# Fitting a nanobody to an acidic, aromatic surface

A tyrosine in a loop, with aspartates and phenylalanines close on either side, marked this site on a DUF6575 domain-containing protein from Bacillus. All structures and binding outcomes here are computational predictions, not experimental measurements.

Target sequence: MISIPIEEYLHTVTIHIFDFYDFPLFFITKSKEDKYYLHYFVEDVNKETDKWLFAEISNDERLQLVERKISTLTLLKNLLRNQRLYYLFANHVKEKLNLEQINQDSLNPDDFPENEYFVEYDYISNKKLG

Starting nanobody: QVQLVESGGGLVQPGGRLRLSCAASGFTISSAIMQWYRQSPGTERELVAAINPRGDYTDYGDSVKGRFTISRDNAKTTVYLEMNSLKPEDTATYYCSATRHIEQYWGRGTQVTVSS

Predicted starting complex, target first:
């Protein structure tokens, strides 16, 4: 299991929210060191823990997504191929995070979007994208 | 593939009650916002109720607040709509819907008729 530094993650700021219902379901955070982290909700594992697709992405990848030059599915597939995609298990009651690197053997295909959709709205800027 | 199958519709008198069920398959139901919509002939489809993936946040259309209750049982892959104090205005085809981020899936609907 490969871990990303949790202290760096905890001091990030949410800069884009693409899906929201009660809580953010698809969002990007930014660290003080200008690192960007993608969060894509997968499922509620139990009453305390949610499962996410998670990755550090480049500013270029972020801009391609925001500018609708790349779909969410294509970005996730590229991250998987480059061994940059993780499951993040976030215990929102105890405020604990666990990361598990994903490869072809450990991916549940149902956790990926089925279709090539481009992000349409950003709740942080309150603007339609594209 | 994703399937949503509604059941529990029927004919009921005003003031009556019904319980609708939506059996889900082909995806992880705990990943989805689950909704009930309804539509009468000549009208637009309207949201009746929604429930978040965790099951702890719900939302309702104004005309059904206090009378209808949405719930989910993720272990049984099923969503419910408890309908109480039914009115003739509730007569419609009721559709179960699942939203996984922006991907939305629909059932075929079940008819609810509230009539004297």
């Amino acid at each position: 299991m490969i871990s990303i530094p949790i202290e760096e993650y905890l001091h990030t700021v949410t800069i884009h929210i693409f899906d929201f219902y009660d809580f953010p379901l698809f969002f990007i955070t930014k660290s003080k060191e200008d690192k960007y982290y993608l969060h894509y909700f997968v499922e509620d594992v139990n009453k305390e823990t949610d499962k996410w697709l998670f990755a550090e992405i480049s500013n270029d990848e972020r801009l391609q997504l925001v500018e609708r030059k790349i779909s969410t599915l294509t970005l996730l597939k590229n991250l998987l191929r480059n061994q940059r995609l993780y499951y993040l298990f976030a215990n929102h009651v105890k405020e604990k995070l666990n990361l598990e690197q994903i490869n072809q053997d450990s991916l549940n295909p149902d956790d990926f979007p089925e279709n090539e959709y481009f992000v349409e709205y950003d709740y942080i800027s309150n603007k339609k994208l594209g | 593939q994703v399937q949503l199958v509604e059941s529990g519709g029927g004919l009921v008198q005003p003031g009556g009650r019904l319980r609708l069920s939506c059996a889900a398959s082909g995806f992880t139901i705990s990943s989805a916002i689950m909704q009930w919509y309804r539509q009468s002939p000549g009208t637009e489809r309207e949201l009746v109720a929604a429930i978040n993936p965790r099951g702890d946040y719900t939302d309702y259309g104004d005309s059904v607040k206090g009378r209808f209750t949405i719930s989910r049982d993720n272990a049984k892959t099923t969503v419910y709509l408890e309908m109480n104090s039914l009115k003739p205005e509730d007569t419609a085809t009721y559709y179960c819907s699942a939203t996984r981020h922006i991907e939305q899936y629909w059932g075929r609907g079940t008819q609810v008729t509230v009539s004297s």

Each mutant was made from, and compared with, the best design so far, called the parent. Nanobody positions were numbered sequentially rather than by an antibody scheme.

## The three CDR loops

The first mutant changed H to W at position 101 and E to Y at position 103, both in CDR3. The starting nanobody had no reliable placement on the target, so neither old residue had known partners. The aromatic pair was disfavored by the calculation, and the placement stayed uncertain.

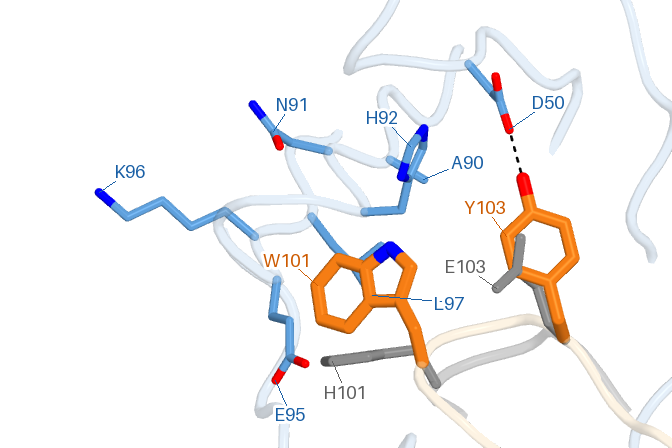
H to W at 101 and E to Y at 103 near target D50, H92 and K96, with old side chains gray, new ones orange and target residues blue. Only one of the repeated predictions is pictured each time, with dashes for its possible hydrogen bonds; the text counts only contacts that most of the models share.

The next changed only E to L at position 103, swapping an acid with no assigned partner for a hydrophobic side chain. Computed binding went down, with no trustworthy contacts to say why.

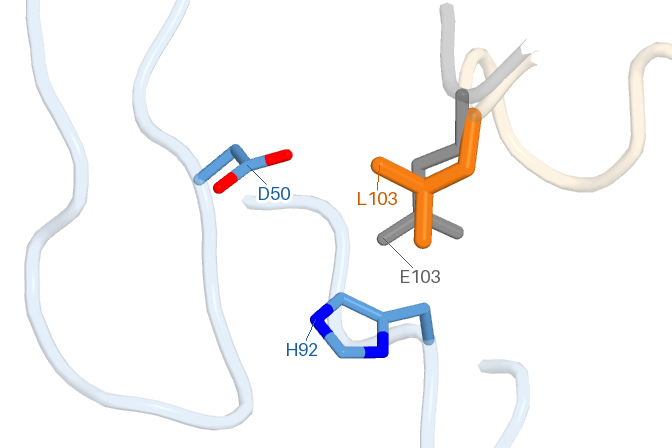
E to L at 103, with target D50 and H92.

Changing S to I at position 31 in CDR1 and R to W at position 54 in CDR2 replaced two more polar residues of unknown role. This mutant was a poorer predicted binder, and the added hydrophobic bulk brought no settled pose.

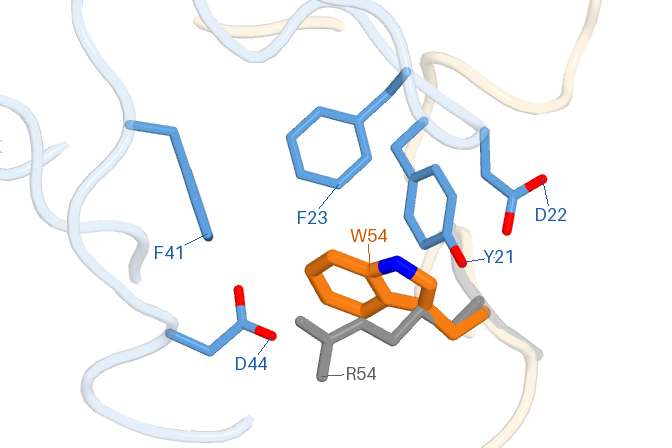
R to W at 54, with target Y21, F23 and D44.

In CDR1, S to G at position 30 came with I to F at position 33, again with no contacts to go on. The pair was predicted to impair binding, and the model remained too uncertain to explain it.

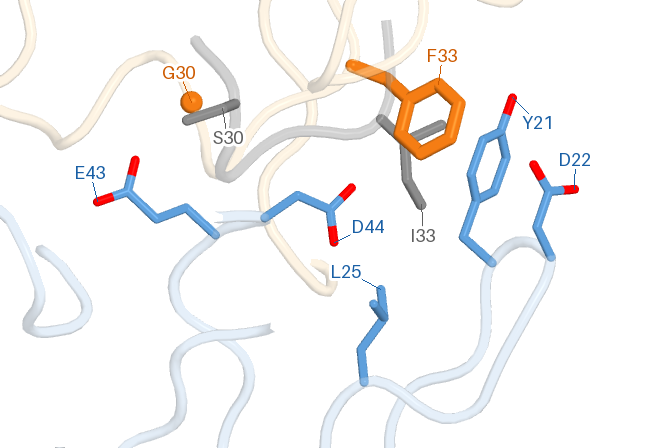
S to G at 30 and I to F at 33, with target Y21, L25 and E43.

T to S at position 28 and I to V at position 33 each trimmed one carbon from a residue without known partners. These conservative changes were expected to hurt, and no defined interface emerged.

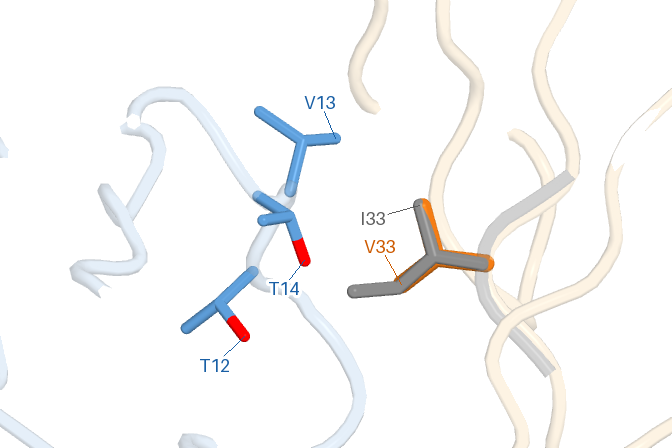
I to V at 33, with target T12, V13 and T14.

Another CDR1 mutant changed T to R at position 28 and S to K at position 30, replacing small polar residues that had no established contacts. Computed binding rose sharply, and this became the parent. A credible pose appeared, in which R28 formed salt bridges with target E43 and D111 while K30 rested against target E43. Positive charge probably helped anchor the loop on this acidic patch, though the two changes shared the credit.

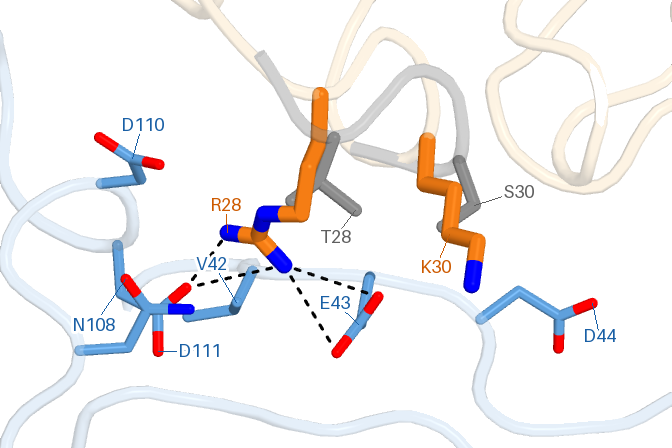
T to R at 28 and S to K at 30, with target E43, D44 and D111.

## CDR2, CDR3 and the aromatic surface

R to N at position 54 was then paired with H to M at position 101. R54 had formed a salt bridge with target D50, hydrogen-bonded to H92 and lain against F23 and D44. H101 had nestled among target D19, L25, Y40 and F41, hydrogen-bonding to D19 and the F41 backbone. The mutant was strongly disfavored by the calculation and lost its defined pose. Asparagine lacks arginine's reach and charge, and methionine lacks histidine's polar ring, so either could have been responsible.

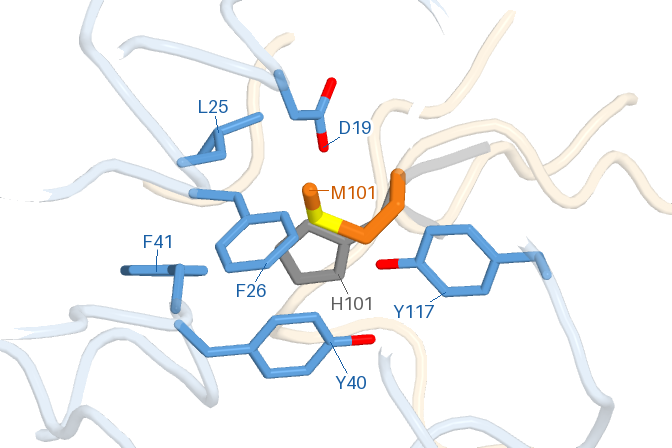
H to M at 101, with target D19, Y40 and F41.

R to N at position 54 returned alongside Y to I at position 57, removing both the bridge to target D50 and a ring that lay against target Y21 and D22. This was a far poorer predicted binder and could not be placed reliably. Losing R54 was a plausible common cause, but neither mutant changed it alone.

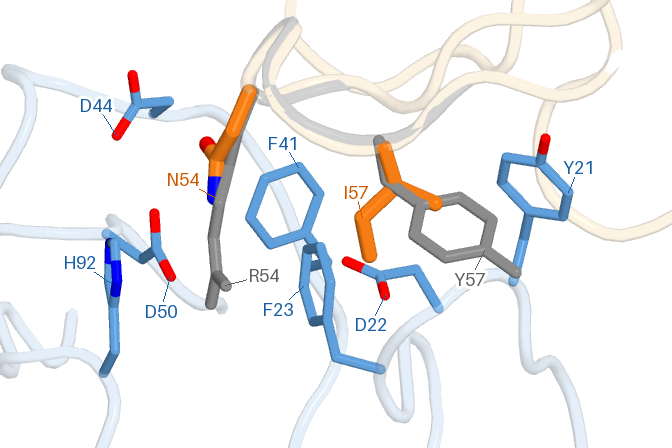
R to N at 54 and Y to I at 57, with target Y21, D22 and D50.

The next mutant changed I to N at position 33 and H to R at position 101. I33 had touched target Y21 and L25, while H101 sat beside target Y40 and F41. Computed binding fell steeply, and the pose became uncertain. Asparagine may have suited the hydrophobic contact badly, or arginine may have been too long for the histidine's niche.

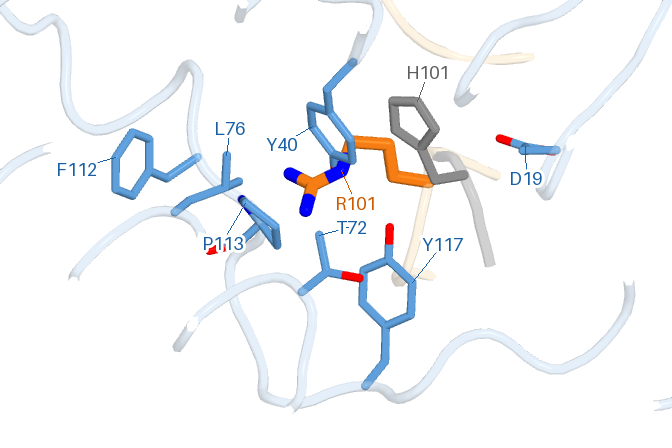
H to R at 101, with target D19, Y40 and F112.

S to D at position 31 came with E to L at position 103. S31 had only grazed target F41 and V42, whereas E103 met target P113 and hydrogen-bonded to N115 and the backbone of E114 and N115. The pair was predicted to impair binding severely, and no dependable pose remained. A new acid near target E43 may have been repelled, though its effect could not be separated from that of the lost hydrogen bonds.

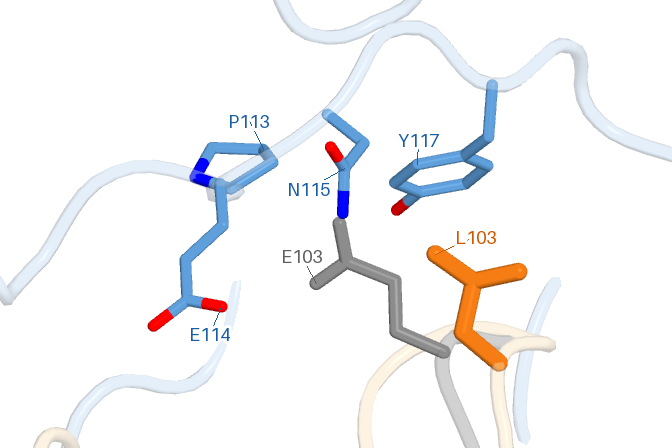
E to L at 103, with target P113, E114 and N115.

I to K at position 102 and E to V at position 103 altered both the contact of I102 with target Y117 and the hydrogen bonds of E103. The mutant was favored by the calculation and became the parent. K102 lay against target D19 and Y117 and hydrogen-bonded to Y123, while V103 merely brushed target N115. Nearby, binder R100 gained a hydrogen bond to the target D111 backbone, and H101 no longer packed against target D19. The bonds from E103 were thus dispensable here, and adding a base while removing an acid probably suited the negative surface.

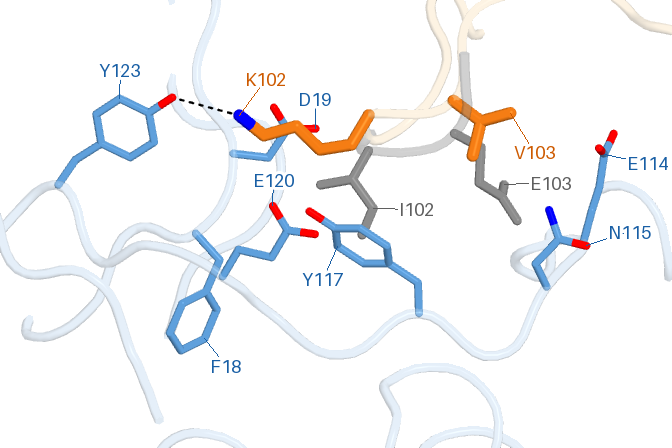
I to K at 102 and E to V at 103, with target D19, N115, Y117 and Y123.

In CDR2, P to L at position 53 accompanied R to Y at position 54. P53 had rested on target F41, and R54 had added a backbone hydrogen bond to target K47 to its earlier contacts. This pair was expected to hurt badly, and the model no longer settled on a pose. Tyrosine could not replace the salt bridge, and losing proline may have loosened the loop.

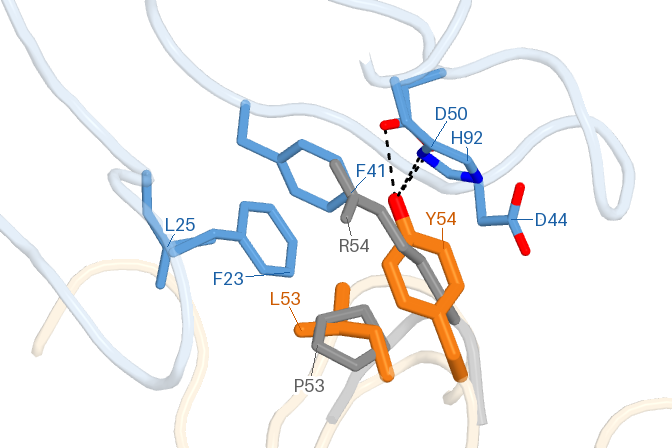
P to L at 53 and R to Y at 54, with target F41, D50 and H92.

## Along the acidic strand and loops

A single change, K to S at position 30, restored the original residue. K30 had leaned on target E43 and shared a backbone hydrogen bond with target D44. The mutant was a better predicted binder and became the parent. S30 kept that bond, hydrogen-bonded to target E43 and packed against D44, while binder S31 also reached E43. Binder R100 and H101 lost some hydrogen bonds. The small hydroxyl group seemed to fit more closely than lysine, suggesting that R28 had been the useful charge in CDR1.

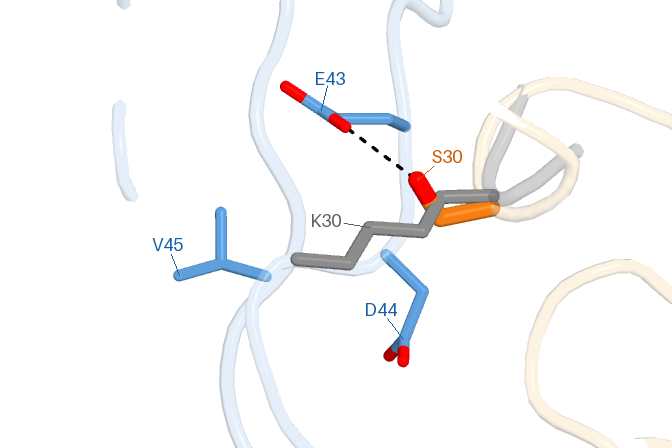
K to S at 30, with target E43, D44 and V45.

R to P at position 100 was combined with K to Y at position 102. R100 had formed a salt bridge with target E114 and a hydrogen bond to the D110 backbone, while K102 touched target D19 and Y117. Computed binding dropped greatly, leaving no credible pose. Two positive charges had gone, and proline may also have distorted CDR3.

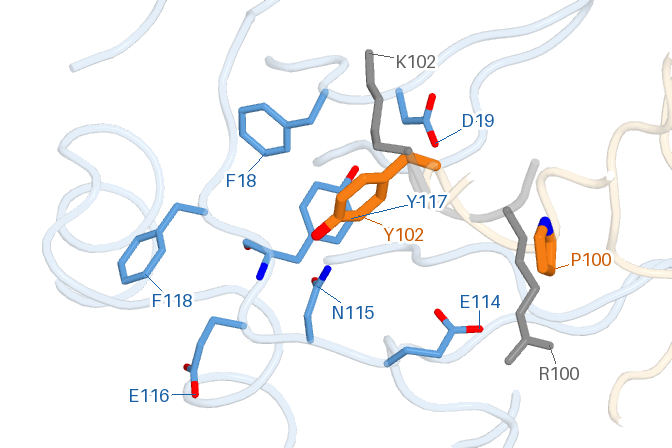
R to P at 100 and K to Y at 102, with target D19, E114 and Y117.

P to D at position 53 replaced only the ring resting on target F41. It was heavily disfavored by the calculation. The pose survived, with D53 against target F23, L25 and F41, where burying a charge was probably costly. Binder R72 gained a salt bridge with target D44, but R54 lost its packing there and neared the like-charged target K94. Binder D59 also lost its hydrogen bond to target Y21.

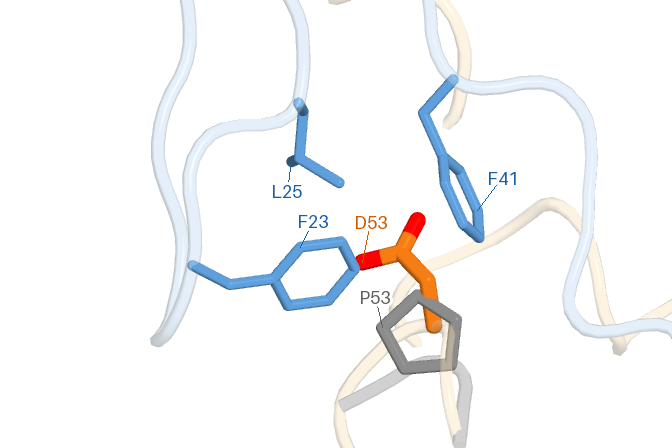
P to D at 53, with target F23, L25 and F41.

Y to E at position 105 replaced a side chain that hydrogen-bonded to target E114. Computed binding was essentially unchanged, and the parent was kept. E105 made no lasting contact, while binder H101 gained a hydrogen bond to the target D110 backbone. The tyrosine's bond apparently mattered little or was compensated.

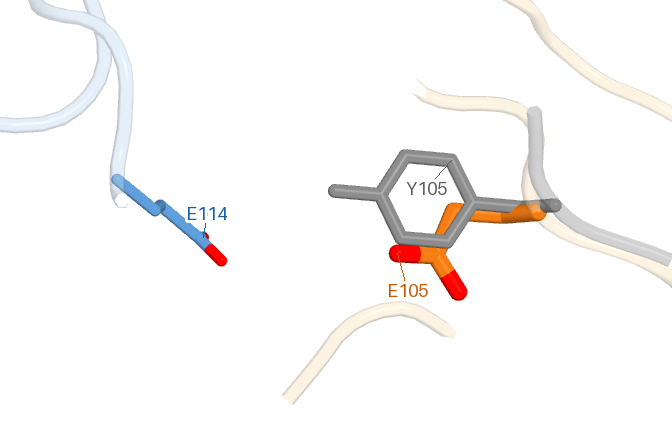
Y to E at 105, with target E114.

## The whole interface

The best design carried T to R at position 28, I to K at position 102 and E to V at position 103. It was a far better predicted binder than the start, with a confidently modelled interface.

Final nanobody: QVQLVESGGGLVQPGGRLRLSCAASGFRISSAIMQWYRQSPGTERELVAAINPRGDYTDYGDSVKGRFTISRDNAKTTVYLEMNSLKPEDTATYYCSATRHKVQYWGRGTQVTVSS

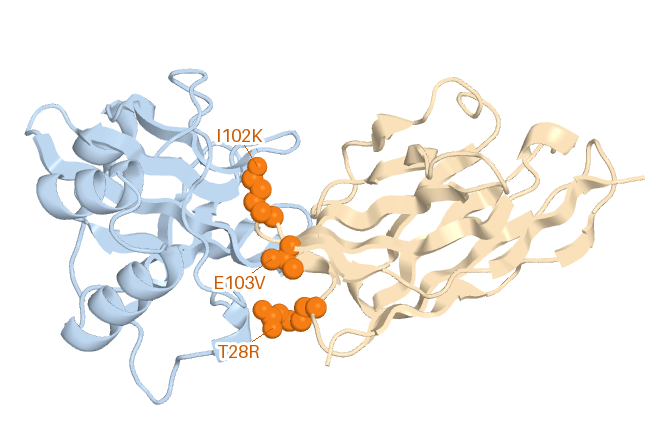
The final complex, with the target pale blue, the nanobody pale orange and side chains that differ from the start as orange spheres.

The predictions favored long, positive side chains facing the target's acids: R28 at E43 and D111, R54 at D50, R100 at E114 and K102 near D19. Charge was not needed everywhere, since position 30 did better with a small hydrogen-bonding serine.

They also favored keeping binder I33 and Y57 against target Y21, P53 on F41 and H101 beside Y40, although most of this evidence came from paired changes. Position 103 accepted valine, and position 105 tolerated an acid. The clearest thing to avoid was an acid at position 53, against the hydrophobic patch. Mutants that gave up R54, R100 or H101, or put an acid at position 31, were also disfavored, always in company with a second change.